# Refining an antibody against a Porphyromonas acetyltransferase-domain protein

The target is an N-acetyltransferase domain-containing protein from *Porphyromonas*, and the binder is an antibody Fv. All structures and binding changes here come from computer modelling, not measurement.

Target sequence: MTQISTSPKIQTSISATDGRIALIAGDEELGYLTFRVTPTGVALAEHTFVQPEHEGKGYAGLLAKAFFELCAQRGLRVRPICPYIKAYIHRHPELESFLEG

Starting design: VH: EVQLVESGGGLVQPGGSLRLSCAASGFTFDDYSMSWVRQAPGKGLEWVANIYTDGSDTYYLDSLKGRFTISRDNAKNSLYLQMNSLRAEDTAVYYCARMELYSVFAFDPWGQGTLVTVSS VL: DIQMTQSPSSLSASVGDRVTITCRASQGINKLLAWYQQKPGKAPKLLLYAAKYLQSGVPSRFSGSGSGTDFTLTISSLQPEDFATYYCQQSYRHPLTFGQGTKVEIK

In silico complex, binder last:
Amino acid sequence: MTQISTSPKIQTSISATDGRIALIAGDEELGYLTFRVTPTGVALAEHTFVQPEHEGKGYAGLLAKAFFELCAQRGLRVRPICPYIKAYIHRHPELESFLEG
Amino acid sequence: EVQLVESGGGLVQPGGSLRLSCAASGFTFDDYSMSWVRQAPGKGLEWVANIYTDGSDTYYLDSLKGRFTISRDNAKNSLYLQMNSLRAEDTAVYYCARMELYSVFAFDPWGQGTLVTVSS
Amino acid sequence: DIQMTQSPSSLSASVGDRVTITCRASQGINKLLAWYQQKPGKAPKLLLYAAKYLQSGVPSRFSGSGSGTDFTLTISSLQPEDFATYYCQQSYRHPLTFGQGTKVEIK
């Protein structure tokens, strides 16, 4: 595991129509997840990105966890468009309960 | 060992105030949403409020909004409930509970509870 | 608000009996339902989540089923330590709500 001088922190920006979750260590953005929000309260998880030099450290998982946590808190249902989020649900099948329909 | 320990309960007159605290240990407190749940003597469970991981988002039972305030101090691993304008119907054991995503936002674990008695 | 109605409110049973408790939501909650056990003077303990998954350390005699509005908790062979009050709880929408509870007593 590559050491980072500070522990990574989640930083969230959300509006009525979209949102972005970033994973930050000090001044460095390690990765992010973007999503759109439909008028009916569905979060469309579109893109998950981790900087290539930080891949394989579980950071995409931290972004996915923060995403589902935020959706649960806000009562948003999830539509997994992003391949990483689809795979994440496969590894955590109990989260299927948060899916649209 | 994951632990939640409530404190600050006691006897208070109607119209009074109390501040409940919940000390968390054995897990990364910042990673979890937290909740207060209460139980009147001999009655069922009633959700009171919850708060997002960084404190930025909160929800309350409608009847308590404006009187109760949930807050957290992540540097101190502590959750709080400020209760104002207390009424007899607020008499209950108040539980601190962690909201676990992988248990689909179920409450796990719960603290032991702290009793609040509102009586003249 | 989503009302959760448990049935029965209480029941008497003997050690070894099969016990079934139901929980009905006033509107669809998908599988966003948890079951708790509470013994007198103690905090509730999570038994099952997402309607059917056992919490770590919970005996396999406990099982759950259901989706949408109708949910069931089953204890396949009641043990002495299972005499308690059981609550369902939905996490689909704020306010989060519990059923009124089902007390399981010694016959």

Binder residues carry H: for the heavy chain or L: for the light chain, and unprefixed residues belong to the target. Numbering runs sequentially along each chain.

The starting design sits across a mostly helical face. CDR-H1 and CDR-H2 meet the stretch from Lys65 to Gln73, with hydrogen bonds to Lys65, Glu69 and Gln73. CDR-H3 rests against Phe68, Tyr88, Leu95, Phe98 and their neighbours, while the light chain reaches Arg77, Glu94, Ser97 and Phe98. Each candidate is built from, and compared with, the best design so far, called the baseline.

## 1. H:Asn50Tyr, H:Asp57Leu and H:Leu101Tyr

After these swaps, predicted binding deteriorates. In the baseline, H:Asn50 and H:Asp57 of CDR-H2 hydrogen-bond to Gln73, while H:Leu101 of CDR-H3 nestles among Lys65, Phe68, Leu95 and Phe98. Leucine cannot make aspartate's side-chain hydrogen bond, and both tyrosines need more room. The candidate has no reliable pose, so these are only possible causes.

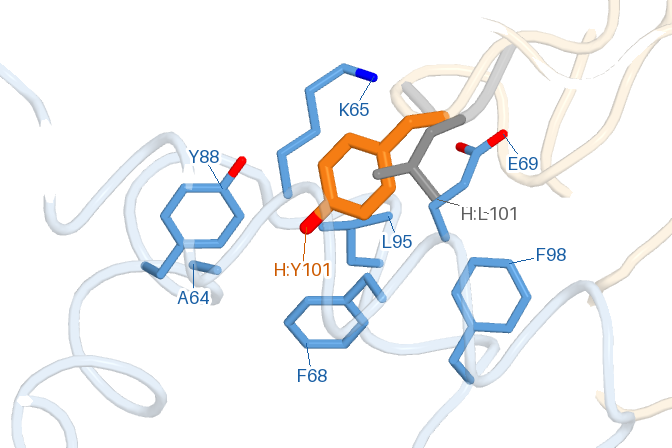
H:Leu101Tyr is laid onto the earlier pose near Phe68, Leu95 and Phe98, with the old side chain gray, the new one orange and target residues blue. Each close-up shows one of several predicted models, with close polar atoms joined by dashes; the text counts only contacts that most of the models share.

## 2. H:Tyr102Phe and L:Ala50Phe

With this pair of swaps, the binder's predicted affinity falls. H:Tyr102 of CDR-H3 lies against Lys65, His92 and Leu95 and hydrogen-bonds to Tyr88. Phenylalanine keeps the ring but lacks the hydroxyl. In CDR-L2, the other swap puts a bulky ring where alanine just grazes Glu94 and Ser97. Either could matter, and the new placement is too uncertain to tell.

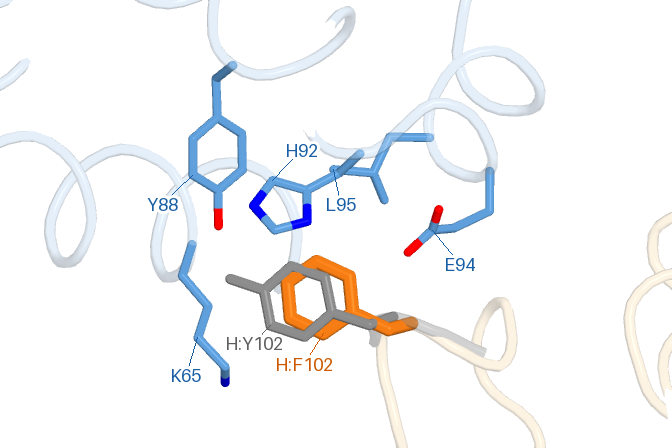
H:Tyr102Phe is shown with Lys65, Tyr88, His92 and Leu95.

## 3. H:Tyr32Trp, H:Tyr59Phe and L:Lys31Asp

There is reason to expect that these swaps make binding weaker. H:Tyr59 of CDR-H2 leans on Gln73, whereas H:Tyr32 and L:Lys31, in the first CDR of each chain, only brush Glu69 and Ser97 respectively. The swaps enlarge a ring, remove a hydroxyl and reverse a charge. No dependable pose emerges, and the old contacts do not explain the loss.

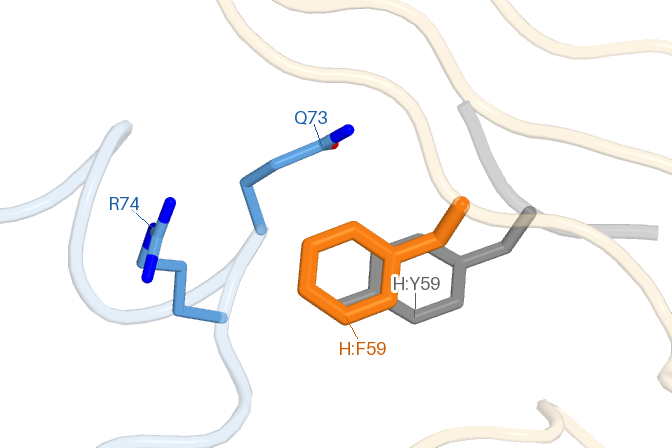
H:Tyr59Phe is shown beside Gln73 and Arg74.

## 4. H:Tyr52Phe, H:Val104Ile and H:Phe105Gly

For this candidate, we'd expect weaker binding than the baseline's. H:Tyr52 of CDR-H2 covers Glu69, Leu70 and Gln73. In CDR-H3, H:Val104 meets Glu94 and Phe98, and H:Phe105 meets Ala72 and Gln73. Glycine removes an entire ring and loosens the backbone, making it a plausible culprit, but the swaps are not separated and the pose is unresolved.

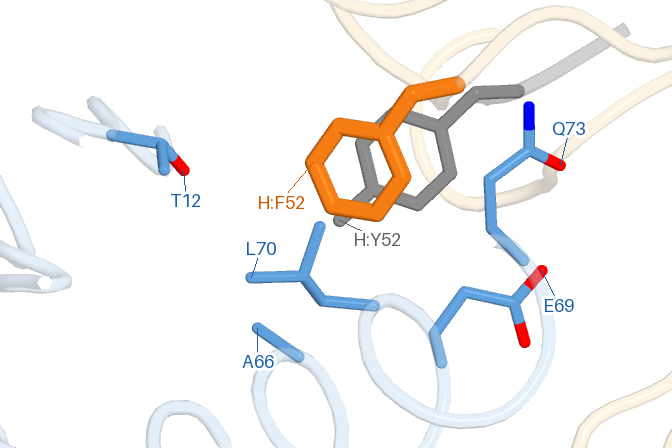
H:Tyr52Phe is shown near Ala66, Glu69, Leu70 and Gln73.

## 5. H:Asn50Tyr, H:Leu101Trp and L:Tyr53Lys

Let's talk about these swaps, which are predicted to hurt binding. H:Asn50 again gives up the amide that bonds to Gln73, and H:Leu101 becomes a much larger residue in its mostly hydrophobic niche. In CDR-L2, lysine replaces a ring lying against Glu94. That could pair opposite charges, but the model finds no trustworthy pose to support it.

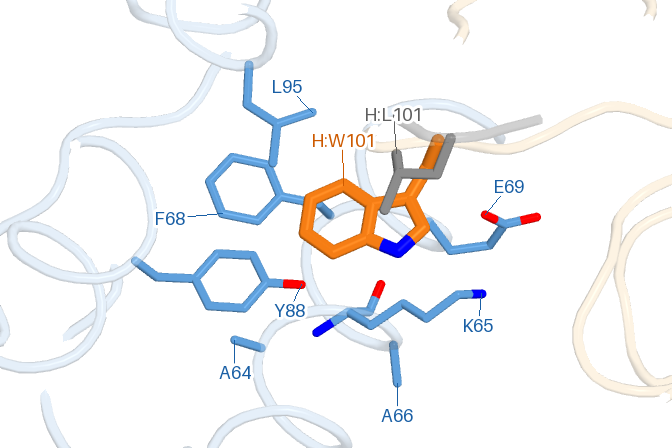
H:Leu101Trp is laid onto the earlier pose near Lys65, Phe68, Tyr88 and Leu95.

## 6. H:Phe105Trp and L:Leu32Phe

In comparison to the baseline, the binder carrying these swaps shows a large gain in predicted affinity. H:Trp105 keeps the packing against Ala72 and Gln73 and adds a hydrogen bond to Glu69, which an indole NH can donate and phenylalanine cannot. L:Phe32 in CDR-L1 covers Ser97 and Phe98, as leucine does.

Elsewhere, H:Tyr52 and H:Asp54 engage Thr12 on a target strand, and H:Leu101 reaches Glu69. L:Tyr53 leaves Glu94, and L:Tyr92 loses its backbone bond to Arg77. The gain belongs to the pair, and both swaps enter the baseline.

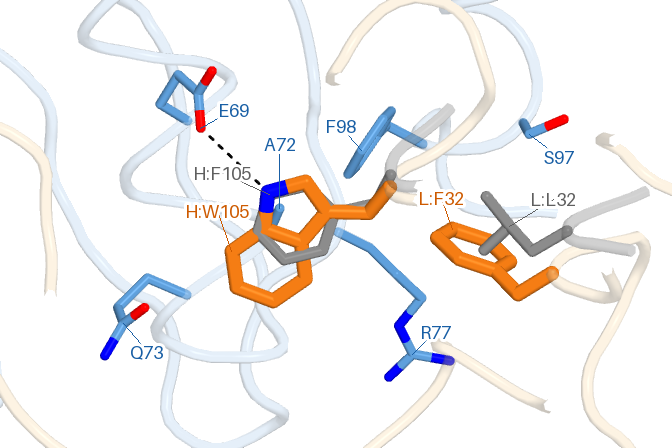
H:Phe105Trp and L:Leu32Phe are shown with Glu69, Ala72, Gln73, Ser97 and Phe98.

## 7. H:Met99Lys

Modelled binding deteriorates sharply after this swap. H:Met99, at the base of CDR-H3, scarcely reaches Glu69, and the lysine variant cannot be placed with confidence. Target contacts offer little explanation. Perhaps methionine supports the loop from within, where a charge would be costly.

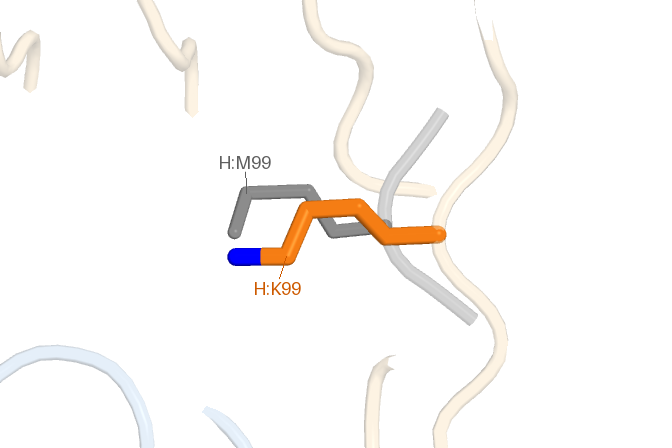
H:Met99Lys is shown with no target residue close enough to draw.

## 8. H:Asp54Glu

This swap lengthens a CDR-H2 side chain, and predicted affinity falls steeply. H:Asp54 hydrogen-bonds to both the backbone and side chain of Thr12. Glutamate has the same charge but yields no convincing pose. Hydrogen bonds depend on distance and angle, so the extra methylene may carry the carboxylate out of position.

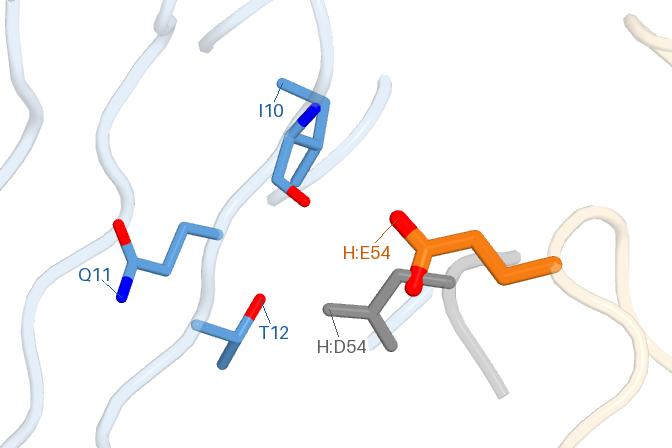
H:Asp54Glu is shown beside Ile10, Gln11 and Thr12.

## 9. H:Thr53Arg

There is reason to expect that this CDR-H2 swap makes binding stronger. Threonine simply rests against Glu69, whereas arginine forms a salt bridge with it and packs against Ile10. These gains apparently outweigh the nearby like charge of Lys65. L:Phe32 also reaches Arg77 and L:Tyr92 regains its backbone bond there, while L:His94 eases off Gln73. The arginine joins the baseline.

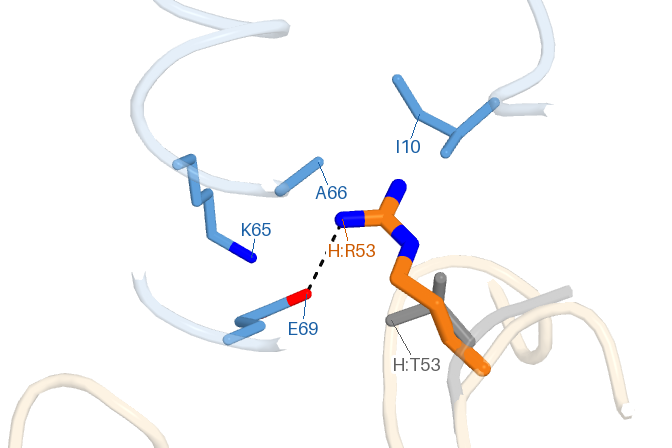
H:Thr53Arg is shown with Ile10, Lys65 and Glu69.

## 10. L:His94Pro

For this CDR-L3 variant, we'd expect stronger binding than the baseline's. Histidine only skims Gln73, while proline sits against Arg74. Its compact ring may both fit better and stiffen the loop. H:Asn50 loses its hydrogen bond to Gln73, and H:Asp57 and H:Tyr59 stop packing there, so those contacts appear negotiable. Proline is carried forward.

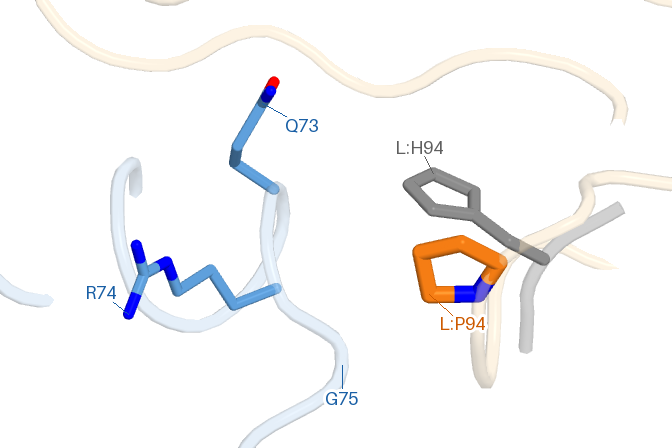
L:His94Pro is shown near Gln73, Arg74 and Gly75.

## 11. H:Arg53Thr

Let's talk about returning this position to threonine, which is predicted to hurt binding badly. The Glu69 salt bridge and Ile10 contact disappear, leaving simple packing on Glu69, and L:Pro94 comes off Arg74. H:Asp31 and H:Ser33 recover hydrogen bonds to Lys65 and Glu69, and H:Asp57 packs against Gln73 again, without making up the loss. Tested in both directions, arginine comes out ahead, and it stays.

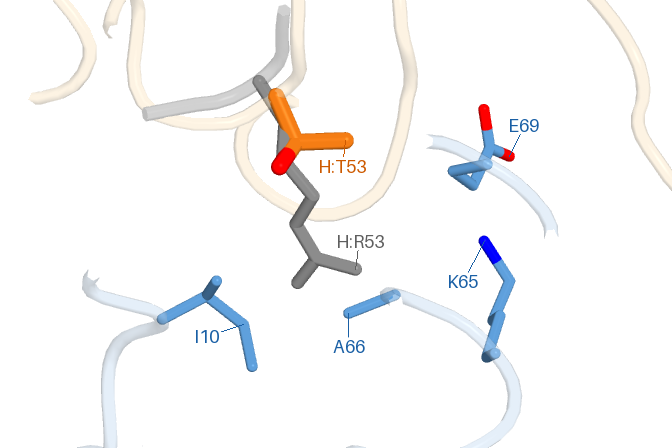
H:Arg53Thr is shown with Ile10, Lys65 and Glu69.

## 12. H:Tyr52Asn

Compared with the baseline, the binder carrying this swap shows a large loss of predicted affinity. Tyrosine spreads over Glu69, Leu70 and Gln73 and by now hydrogen-bonds to the Ala66 backbone. The shorter asparagine makes only glancing contact. H:Asp54 and H:Asp57 also lose hydrogen bonds to Thr12 and Gln73 respectively, suggesting that the ring helps seat the whole CDR-H2 loop.

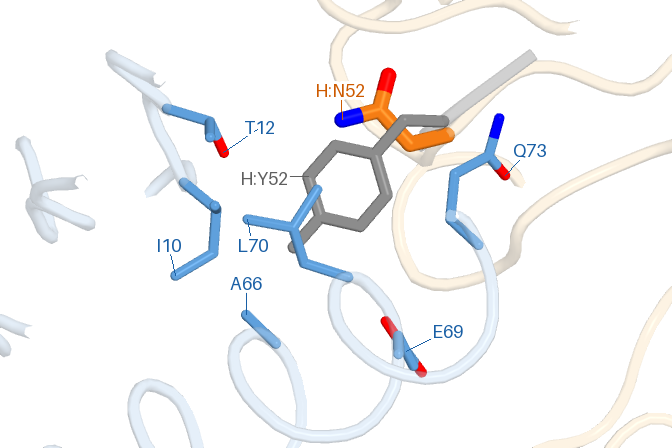
H:Tyr52Asn is shown with Thr12, Ala66, Glu69, Leu70 and Gln73.

## 13. H:Tyr102Gln

Predicted binding deteriorates greatly after this swap. Tyrosine packs against Lys65, His92, Glu94 and Leu95 while bonding to Tyr88. Glutamine can form hydrogen bonds but lacks the broad, rigid face, and no reliable pose results. The site may want both ring and hydroxyl, although the earlier phenylalanine was not tested alone.

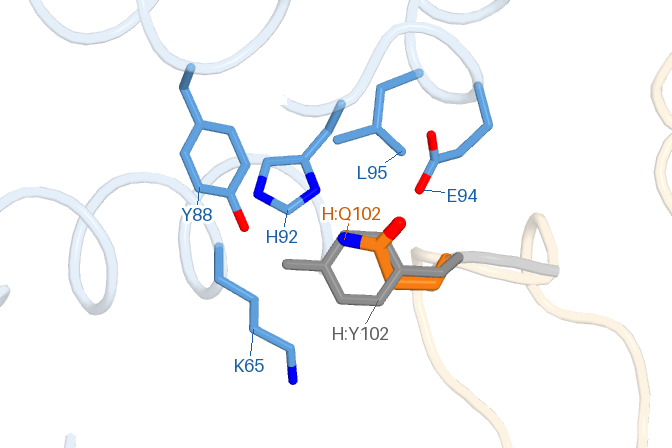
H:Tyr102Gln is laid onto the earlier pose near Lys65, Tyr88, His92 and Leu95.

## 14. H:Met99Tyr, H:Trp105Leu and L:Pro94His

With these swaps, computed affinity falls a long way. The baseline has H:Trp105 against Glu69, Ala72 and Gln73, L:Pro94 against Arg74, and H:Met99 without a steady target contact. The candidate adopts a different pose: H:Tyr99 packs against Pro39 and bonds to its backbone, H:Leu105 meets Gly41, and L:His94 grazes Thr40. These new contacts accompany a relocation, so they do not show an improved fit at the original site.

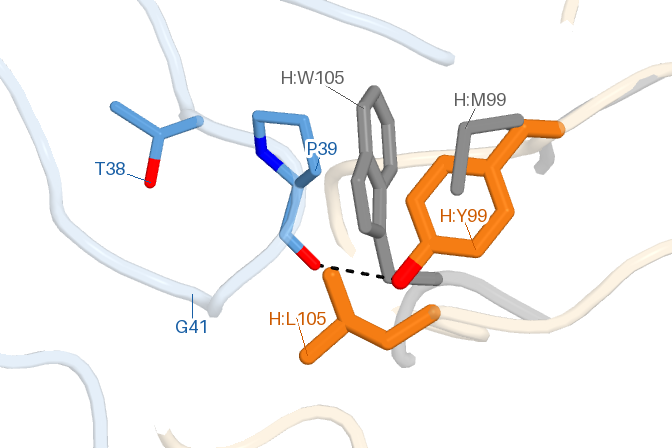
H:Trp105Leu and H:Met99Tyr are shown near Thr38, Pro39 and Gly41, with the old binder laid onto the new pose.

## 15. L:Tyr92Asn

There is reason to expect that this CDR-L3 swap leaves binding about the same. Both residues hydrogen-bond to Arg77 through their backbone. Asparagine trades tyrosine's packing for a side-chain hydrogen bond to the same residue, apparently an even exchange. The baseline keeps tyrosine.

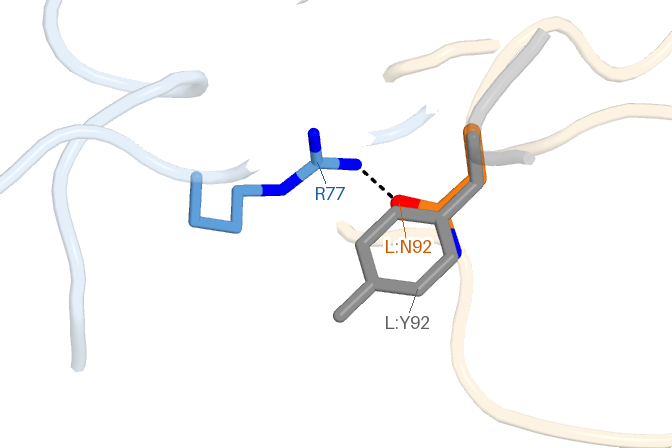
L:Tyr92Asn is shown beside Arg77.

## 16. H:Ser33Gly, H:Tyr59Val and L:Phe32Leu

For this candidate, we'd expect stronger binding than the baseline's. H:Ser33 and H:Tyr59 by now only brush Gln73. Glycine makes no lasting contact, and valine remains marginal. L:Leu32 gives up Arg77 but still covers Ser97 and Phe98. Meanwhile H:Asp57 gains a backbone bond to Gln73, and L:Asn30 bonds to the Ser97 backbone.

Smaller side chains may let the partners settle together, though no single swap can be credited. All are carried forward. The return of leucine hints that tryptophan mattered more in candidate 6.

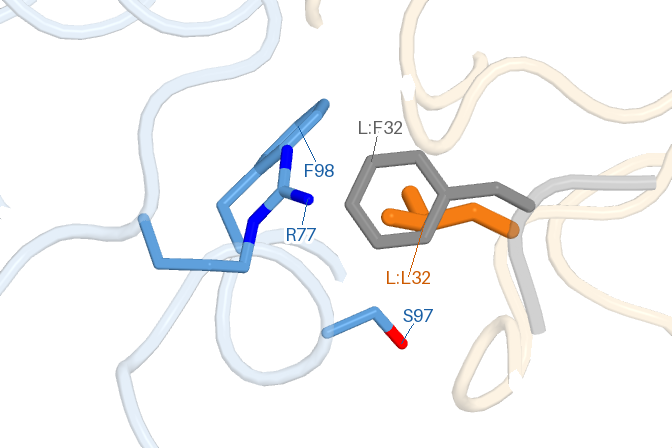
L:Phe32Leu is shown with Arg77, Ser97 and Phe98.

## 17. H:Asp57Ser, H:Leu101Phe and L:Pro94Gly

Let's talk about these swaps, which are predicted to hurt binding severely. H:Ser57 hydrogen-bonds to Gln73 and Arg74 but cannot keep aspartate's salt bridge with Arg74. H:Phe101 retains only Lys65, losing Phe68, Glu69, Leu95 and Phe98, and L:Gly94 leaves Arg74. H:Tyr102 also loses its Tyr88 bond and its packing on Lys65 and His92. New contacts from H:Asn50 to Gln73 and H:Val59 to Arg74 do not compensate. The larger ring may displace CDR-H3, but its effect is not isolated.

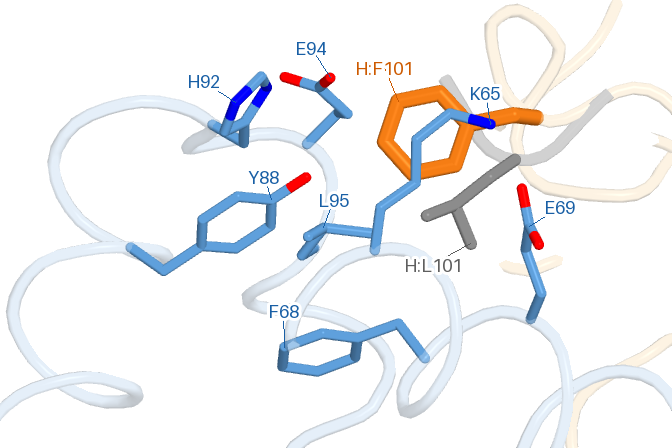
H:Leu101Phe is shown near Lys65, Phe68, Tyr88, Leu95 and neighbouring residues.

## The resulting design

Candidate 16 is the best overall, with a confidently modelled interface and far stronger predicted binding than the start. It carries H:Ser33Gly, H:Thr53Arg, H:Tyr59Val, H:Phe105Trp and L:His94Pro.

Final design: VH: EVQLVESGGGLVQPGGSLRLSCAASGFTFDDYGMSWVRQAPGKGLEWVANIYRDGSDTVYLDSLKGRFTISRDNAKNSLYLQMNSLRAEDTAVYYCARMELYSVWAFDPWGQGTLVTVSS VL: DIQMTQSPSSLSASVGDRVTITCRASQGINKLLAWYQQKPGKAPKLLLYAAKYLQSGVPSRFSGSGSGTDFTLTISSLQPEDFATYYCQQSYRPPLTFGQGTKVEIK

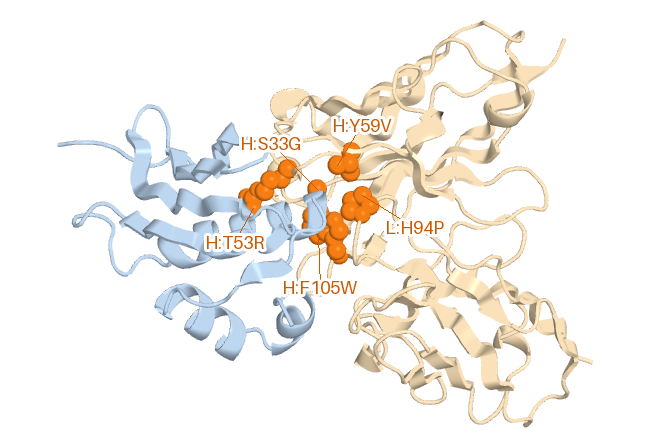
The whole final complex shows the target in pale blue, the binder in pale orange and side chains that differ from the start as orange spheres.

## What this target wants

The predictions favor a closely fitted CDR-H2 spanning helix and strand. H:Tyr52 supplies a ring over Glu69, Leu70 and Gln73, H:Arg53 a long positive side chain for Glu69 and Ile10, and H:Asp54 a short carboxylate for Thr12. Single swaps support each choice. The final model also pairs H:Asp57 with Arg74 and H:Asp30 with Lys9.

In CDR-H3, they favor H:Tyr102 beside Tyr88 and, on evidence from combined swaps, H:Trp105 over Glu69, Ala72 and Gln73 and H:Leu101 among Phe68, Leu95 and Phe98. The light chain benefits from L:Pro94 against Arg74, while L:92 accepts tyrosine or asparagine. Small residues at H:33 and H:59 and leucine at L:32 suit the final pose as a group.

The predictions argue against shrinking H:Tyr52, shortening H:Arg53, lengthening H:Asp54, or placing lysine at H:99 or glutamine at H:102. Aromatic residues at H:101 also warrant caution: every candidate containing one fares worse, though always alongside other swaps.